# Substitutions in a minibinder against an SCP2 domain-containing protein

The target, from an SCP2 domain-containing protein of Chloroflexota: MPLTIAELMSKMPGAFLPEKATGVDAVVHFKFTGTEPGEWNATIREGKCEVAQGIPRKEPNMTLTADSADYIKIFTGELDGMKAFMEGKIKLGGDLNLAMKLMQMFKIR

The starting minibinder, 89 residues long: MSRKKRPIAETILRKVKALILARRRTKRAAEEVERNAGGTAGGKAEIARLERIEHRLRVAEMYLLSRLFRLVGEAEADELLEGVKREIN

Computed backbone of the complex, before any changes:
């Protein structure tokens, strides 16, 4: 079976590249639609990435809204993240500079 | 930053600044429609139109940020962008 959103989100800390996140202190809000709808958050601070289900407790620095299947394809490298954003498959809110850096902070499989 | 890269980076930053300001204006317009007519079909349609415009502006902004990152690298781009943010806040 393909990767689920829950499995993907649980793998994000392990895919995290601390050397790409020097000095980053950020909260990211994920809003998934489609077959696996739900809300998740990631906190990047002090070279660590923590992921949890639910709305972030703090005001997020950026938000990402996407169909769950599309997001899984981006994480696995099947779909290019920038192309997905340009095509509207990914909607980004908040700090776009952070969004650009976020694409560099995780290994693509 | 090299002398050849400076004029290009400055052009990118000017465009990013203009896009951020346009995006802010579009967001404010959508908020005003929400307050005045958000419960109506016409208001909802106008909000959707404004949100599509805002998305196109964000796409253009991201494209320019990508160019800036490639041109001067992350650290220099961060410093330059903080300058833009400070200038318009």

The site on the target combined a hydrophobic surface (Met82, Phe85, Met86, Leu96 and Met100), accessible backbone along a strand and loop (Lys91 to Gly94), and a polar flank (Asp95, Asn97 and Lys101). The starting binder laid helix 2 across the hydrophobic surface, while helix 3 faced the polar flank.

All structures and outcomes here are computed predictions, untested by experiment. Each trial made one or more substitutions in the best binder so far, called the reference, and was compared with it.

## Trial 1: H55F

Binder His55, on helix 2, rested against target Phe85 and hydrogen-bonded to its backbone. In the prediction, the H55F variant looked like a far worse binder than the reference. No reliable pose emerged, so the cause is uncertain, but phenylalanine offers a ring without histidine's hydrogen-bonding nitrogens.

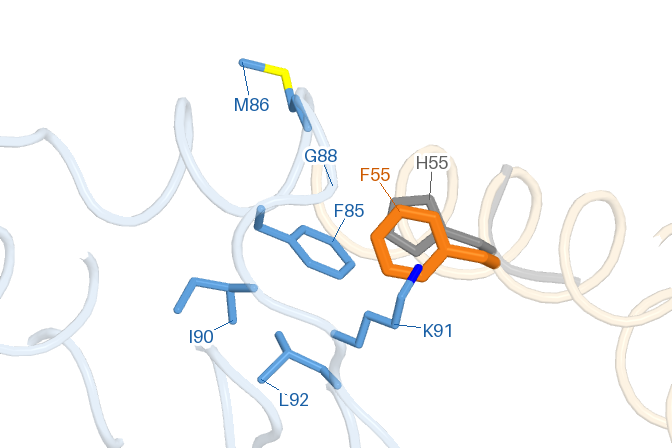
H55F laid onto the earlier pose, with the old side chain gray, the new one orange, and target residues including Phe85, Met86 and Lys91 blue. Dashes in these pictures mark polar contacts in a single prediction; some don't hold up in repeat predictions, and the text doesn't count them.

## Trial 2: D78W

On helix 3, binder Asp78 made a hydrogen bond to target Asn97 and a salt bridge with Lys101. Introducing D78W brought a steep decline in predicted binding. The variant could not be placed with confidence. A bulky, neutral indole was probably a poor replacement for a small carboxylate between polar partners.

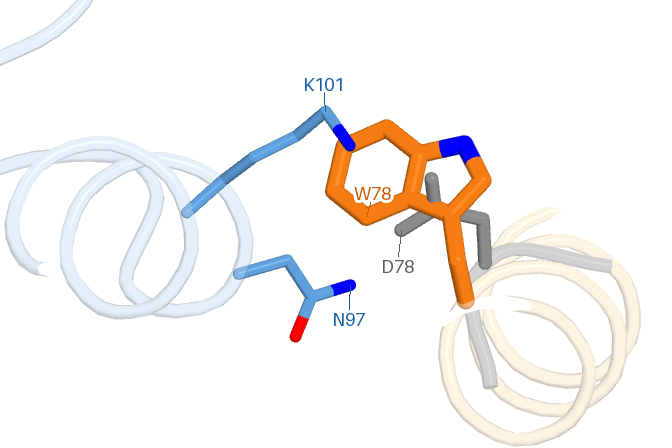
D78W beside target Asn97 and Lys101.

## Trial 3: V59W/S66V

On helix 2, binder Val59 sat against target Phe85 and Met86, while binder Ser66 only grazed target Met100. Taken as a pair, V59W/S66V appeared to strongly disfavor modelled binding. Again there was no trustworthy pose. Tryptophan may have been too large for valine's space, but neither substitution was tested alone.

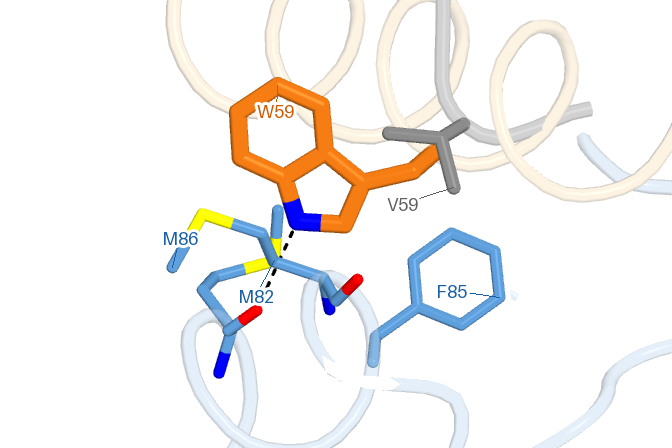
V59W beside target Met82, Phe85 and Met86.

## Trial 4: S66M

Binder Ser66, small and polar, scarcely reached target Met100. The S66M mutant showed enhanced predicted binding and became the reference. Its methionine lay against target Met82 and Met100, suggesting that a longer, flexible, nonpolar side chain covered hydrophobic surface that serine had left open.

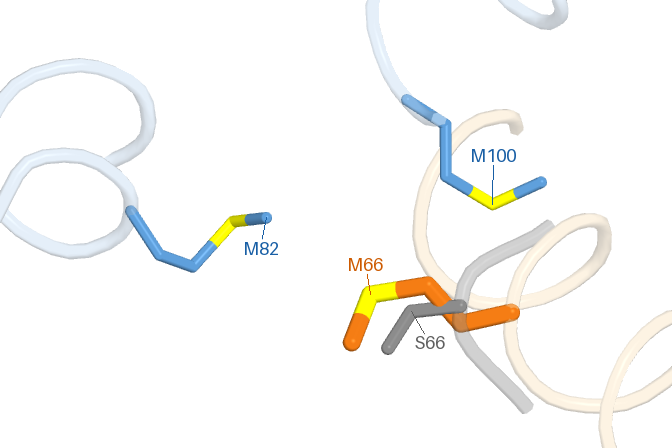
S66M beside target Met82 and Met100.

## Trial 5: M66F

Binder Met66, in contact with target Met82 and Met100, was next exchanged for phenylalanine. The M66F variant was predicted to be a worse binder than the reference, so methionine stayed.

The ring kept both partners and also reached target Met103, but binder Leu65 lost contact with target Met100. A rigid ring may have fitted less comfortably than a flexible chain, disturbing its neighbor.

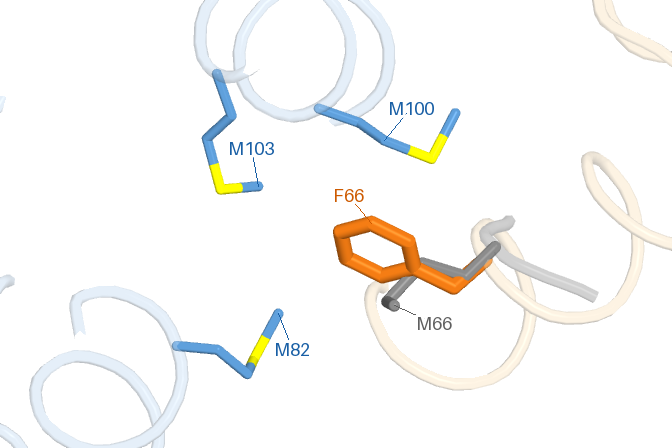
M66F among target Met82, Met100 and Met103.

## Trial 6: R58A

Binder Arg58, on helix 2, hydrogen-bonded to the backbone of target Leu92 and Gly94 and leaned on Leu96. Introducing R58A gave a large improvement in predicted binding, and the substitution was carried forward.

Ala58 settled against target Phe85. Meanwhile binder Arg23, from helix 1, took over the hydrogen bond to target Gly94 and the contact with Leu96. Removing one long side chain apparently made room for another to serve that loop. The gain came even though binder Leu65 and Met66 lost contact with target Met100, and Met66 also with target Met82. A residue with many contacts was not necessarily the best occupant of its position.

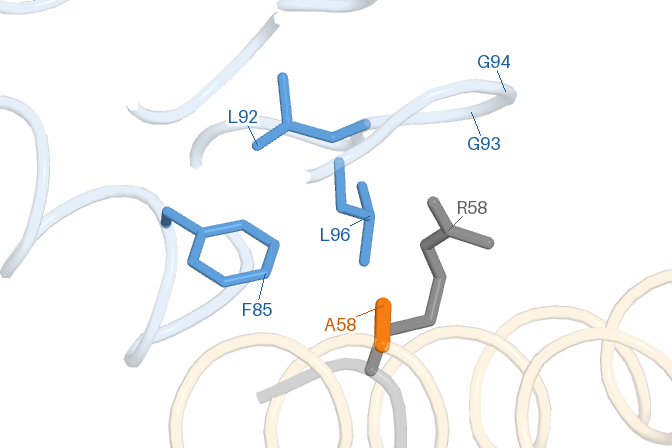
R58A beside target Phe85, Leu92, Gly94 and Leu96.

## Trial 7: K4I/K85E

Binder Lys4, on helix 1, had no lasting target contact, whereas binder Lys85, on helix 3, formed a salt bridge with target Asp95. Taken together, K4I/K85E appeared neutral for computed binding, and the reference stood.

Neither new residue engaged the target steadily. The lost salt bridge was probably worth little, as is common for charge pairs exposed to water.

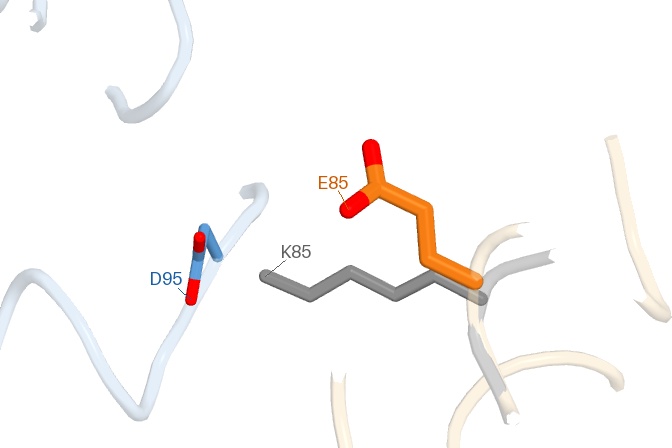
K85E near target Asp95.

## Trial 8: H55I

In this reference, binder His55 hydrogen-bonded to the backbone of target Phe85 and Met86 and touched Phe85 and Gly88. Predicted binding was diminished in the H55I mutant.

Ile55 lay against target Lys91 instead. Binder Glu51 gained a salt bridge with that lysine, while binder Glu74 lost its bridge with target Lys101. Like phenylalanine, isoleucine lacks side-chain hydrogen-bonding groups, a likely shared reason for the declines.

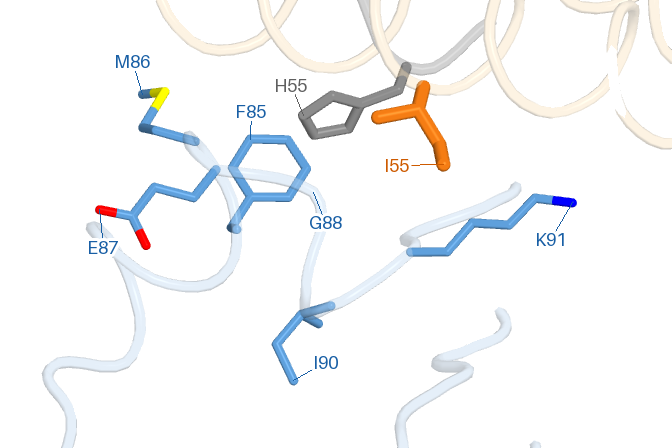
H55I near target Phe85, Met86, Gly88 and Lys91.

## Trial 9: H55V/D78F

This trial replaced binder His55, which bonded to the backbone of target Phe85 and Met86, and binder Asp78, the partner of target Asn97 and Lys101. The H55V/D78F variant looked, as modelled, like a far worse binder than the reference.

Val55 touched target Lys91, and Phe78 spread over target Asn97, Met100, Lys101 and Gln104. Packing elsewhere was both gained and lost, and binder Glu74 no longer paired with target Lys101. The new contacts seemingly could not repay the missing polar bonds, although the loss could not be divided between the substitutions.

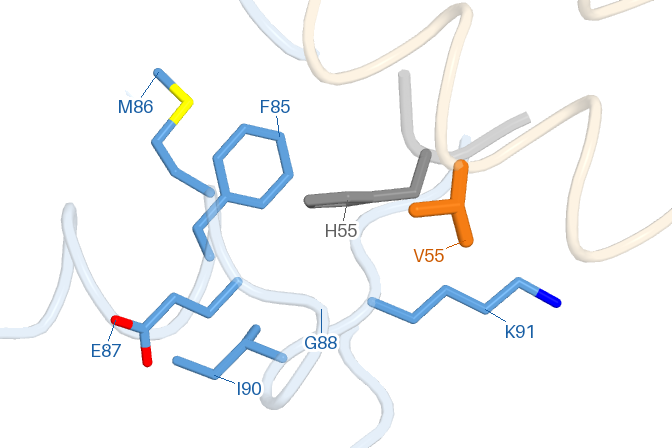
H55V near target Phe85, Met86, Gly88 and Lys91.

## Trial 10: R23Y/A58S

Binder Arg23 bonded to the backbone of target Gly94 and lay along Leu96, while binder Ala58 touched target Phe85. Introducing R23Y/A58S produced a decline in predicted binding.

Tyr23 only brushed target Leu92 and Gly93, whereas Ser58 stayed against target Phe85. The loss of arginine's contacts was a plausible cause, but placing a hydroxyl beside a hydrophobic ring could also have contributed.

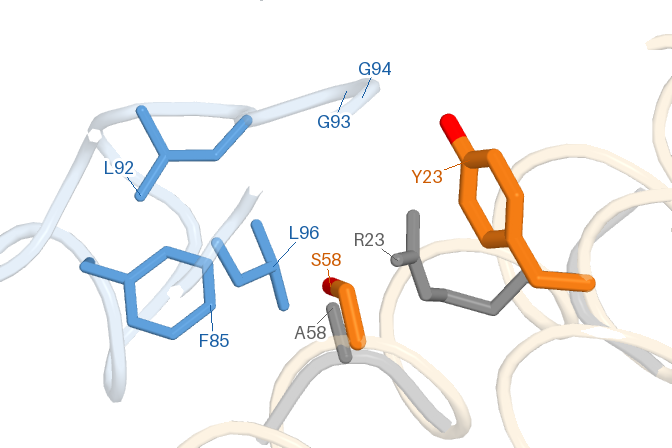
R23Y/A58S with target Phe85, Leu92, Gly93, Gly94 and Leu96.

## Trial 11: E61D/L65S

Binder Glu61 and Leu65, on helix 2, both contacted target Leu96, and Leu65 also met target Asn97. Taken jointly, E61D/L65S appeared to heavily disfavor predicted binding.

Asp61 still reached target Leu96, but Ser65 merely skimmed target Met100. Binder Arg23 gained a hydrogen bond to the backbone of target Leu92. However, binder Glu74 lost its salt bridge, and binder Glu82 came near the like-charged target Asp95. Losing leucine's hydrophobic cover may have been costly, though the pair did not isolate that effect.

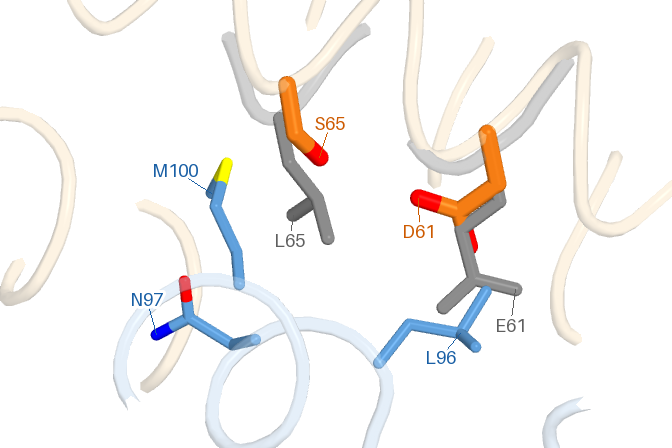
E61D/L65S with target Leu96, Asn97 and Met100.

## Trial 12: E79R

Binder Glu79, on helix 3, made no persistent contact with the target. Predicted binding was preserved in the E79R mutant, and the reference was unchanged. Arg79 also stayed clear of the target, which probably explains why a charge reversal was tolerated right beside the sensitive binder Asp78.

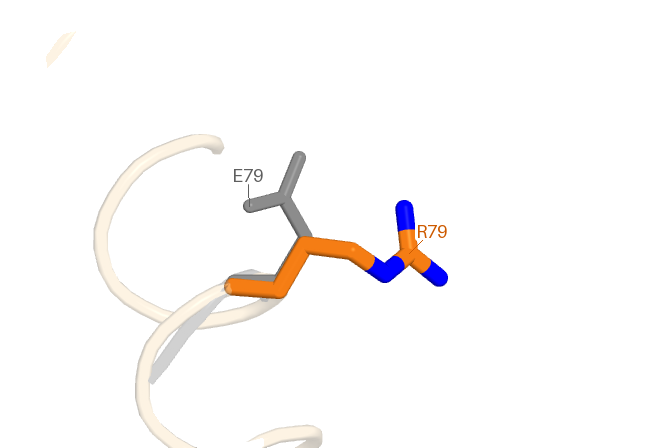
E79R, with no target residue close enough to be drawn.

## Trial 13: Y63K/F69Q

On helix 2, binder Tyr63 had no stable target contact, while binder Phe69 lay against target Asn97, Met100 and Lys101. The Y63K/F69Q variant looked like a better binder in the prediction and became the reference.

Lys63 reached target Met86, and Gln69 kept only a glancing contact with target Met100. Elsewhere, binder Glu51 paired with target Lys91, and binder Met62 and Met66 gained contacts with target Met86 and Met100, respectively. Lysine's hydrocarbon stem may have added useful packing, or removing the ring at position 69 may have let the helix settle. Neither substitution could be credited alone.

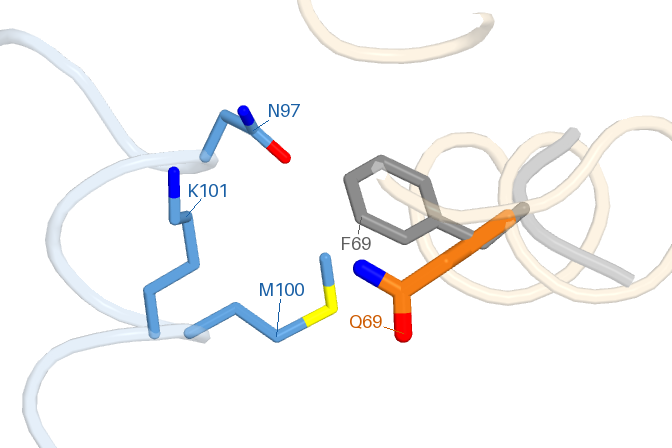
F69Q near target Asn97, Met100 and Lys101.

## Trial 14: A58F

Binder Ala58 presented just a methyl group to target Phe85. Introducing A58F led to a sharp decline in computed binding.

Phe58 contacted target Phe85, Leu92, Leu96 and Ala99. Although some other packing was gained, binder Arg23, Met62 and Leu65 lost their respective contacts with target Leu96, Met86 and Asn97. Together with the earlier result for arginine, this suggested that bulk at position 58 competed with neighboring side chains.

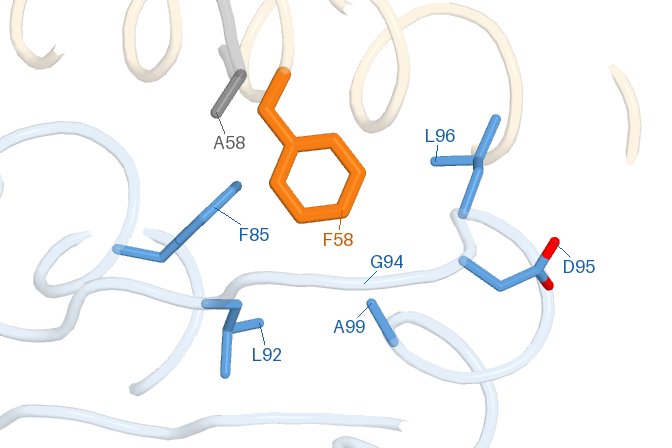
A58F among target Phe85, Leu92, Leu96 and Ala99.

## Trial 15: R23F/A58S

In the reference, binder Arg23 still engaged target Gly94 and Leu96, and binder Ala58 met target Phe85. Taken as a pair, R23F/A58S appeared to strongly disfavor predicted binding.

Phe23 turned up against target Lys83, Met86 and Glu87, Ser58 touched target Met82, and binder Met62 lost target Met86. Such different partners implied that the binder had shifted, though this trial alone could not show which substitution was responsible.

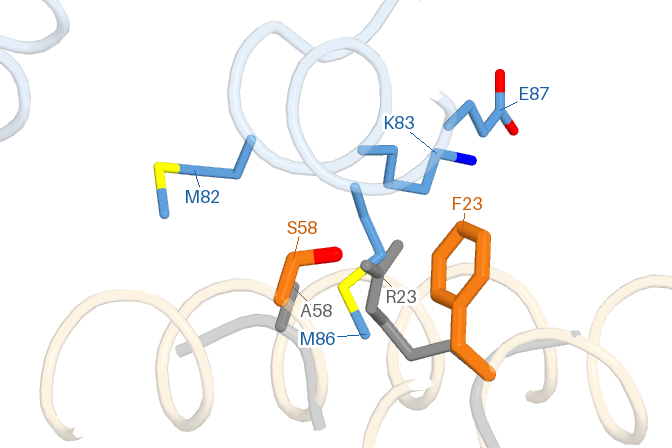
R23F/A58S with target Met82, Lys83, Met86 and Glu87, the old binder laid onto the new pose.

## Trial 16: R23F

Here binder Arg23, the partner of target Gly94 and Leu96, was replaced while binder Ala58 remained. Predicted binding was greatly diminished in the R23F mutant.

The binder adopted a different pose, with Phe23 again on target Lys83, Met86 and Glu87. R23F was therefore sufficient for a large loss without A58S, perhaps because arginine's hydrogen bond had helped fix the binder's orientation.

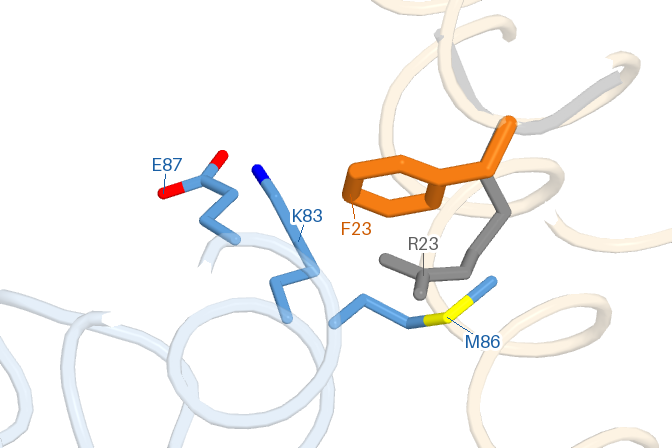
R23F with target Lys83, Met86 and Glu87, the old binder laid onto the new pose.

## Trial 17: M66I

Binder Met66 lay against target Met82 and Met100 in this reference. Taken on its own, M66I appeared neutral for modelled binding, and methionine was retained. Ile66 touched only target Met82, suggesting that a medium-sized aliphatic side chain could serve here without reaching target Met100.

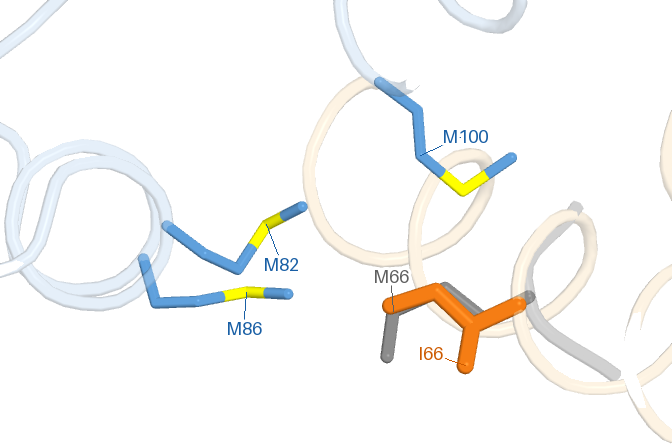
M66I near target Met82, Met86 and Met100.

## Trial 18: R23Y

Binder Arg23, bonded to the backbone of target Gly94 and resting on Leu96, was changed to tyrosine. The R23Y variant was predicted to be a far worse binder than the reference.

The pose changed, placing Tyr23 against target Lys83, Met86 and Glu87, with a hydrogen bond to Glu87. No variant with an aromatic residue here kept the bond to target Gly94, which supported the inference that arginine's reach and hydrogen-bond donors suited that loop.

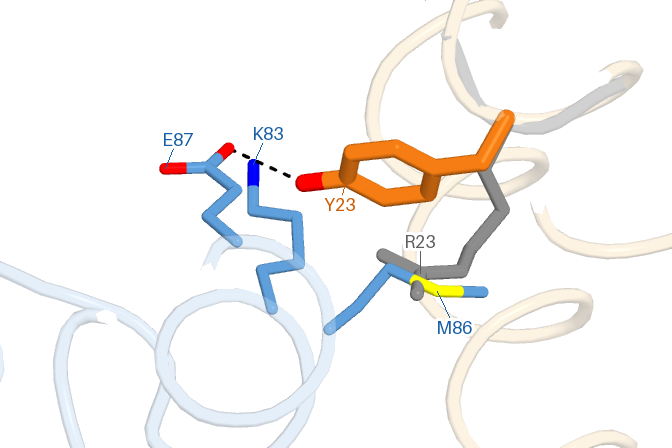
R23Y with target Lys83, Met86 and Glu87, the old binder laid onto the new pose.

## The final design: R58A/Y63K/S66M/F69Q

The best design overall was the reference from trial 13: MSRKKRPIAETILRKVKALILARRRTKRAAEEVERNAGGTAGGKAEIARLERIEHRLAVAEMKLLMRLQRLVGEAEADELLEGVKREIN

It was predicted to bind far better than the start, and its interface was modelled with confidence.

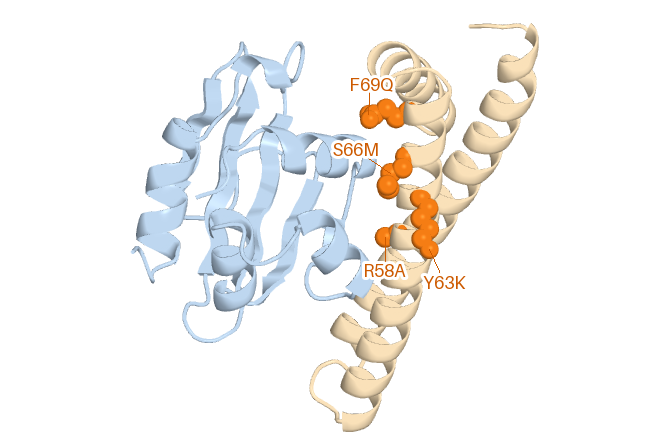
The final complex, with the target pale blue, the binder pale orange, and the side chains that differ from the start as orange spheres.

## What this target wants from a binder

The predictions favored a hydrophobic face on binder helix 2, with Val59, Met62, Leu65 and Met66 covering target Met82, Phe85, Met86, Leu96 and Met100. Fit appeared to matter more than size. Binder position 58 did best with a small alanine, and position 66 with methionine or isoleucine. Binder Lys63 and Gln69 were favored as a pair.

Around that face, the predictions favored polar anchors: binder Arg23 for the backbone of target Gly94, binder His55 for the backbone of target Phe85, and binder Asp78 for target Asn97 and Lys101. Binder positions 4, 79 and 85 tolerated the substitutions tried, even when a salt bridge was lost.

The predictions argued against aromatic or aliphatic replacements for those anchors, bulk at binder position 58, and serine or phenylalanine at 66. On the weaker evidence of paired substitutions, they also discouraged tryptophan at 59 and shortening binder Glu61 and Leu65 together.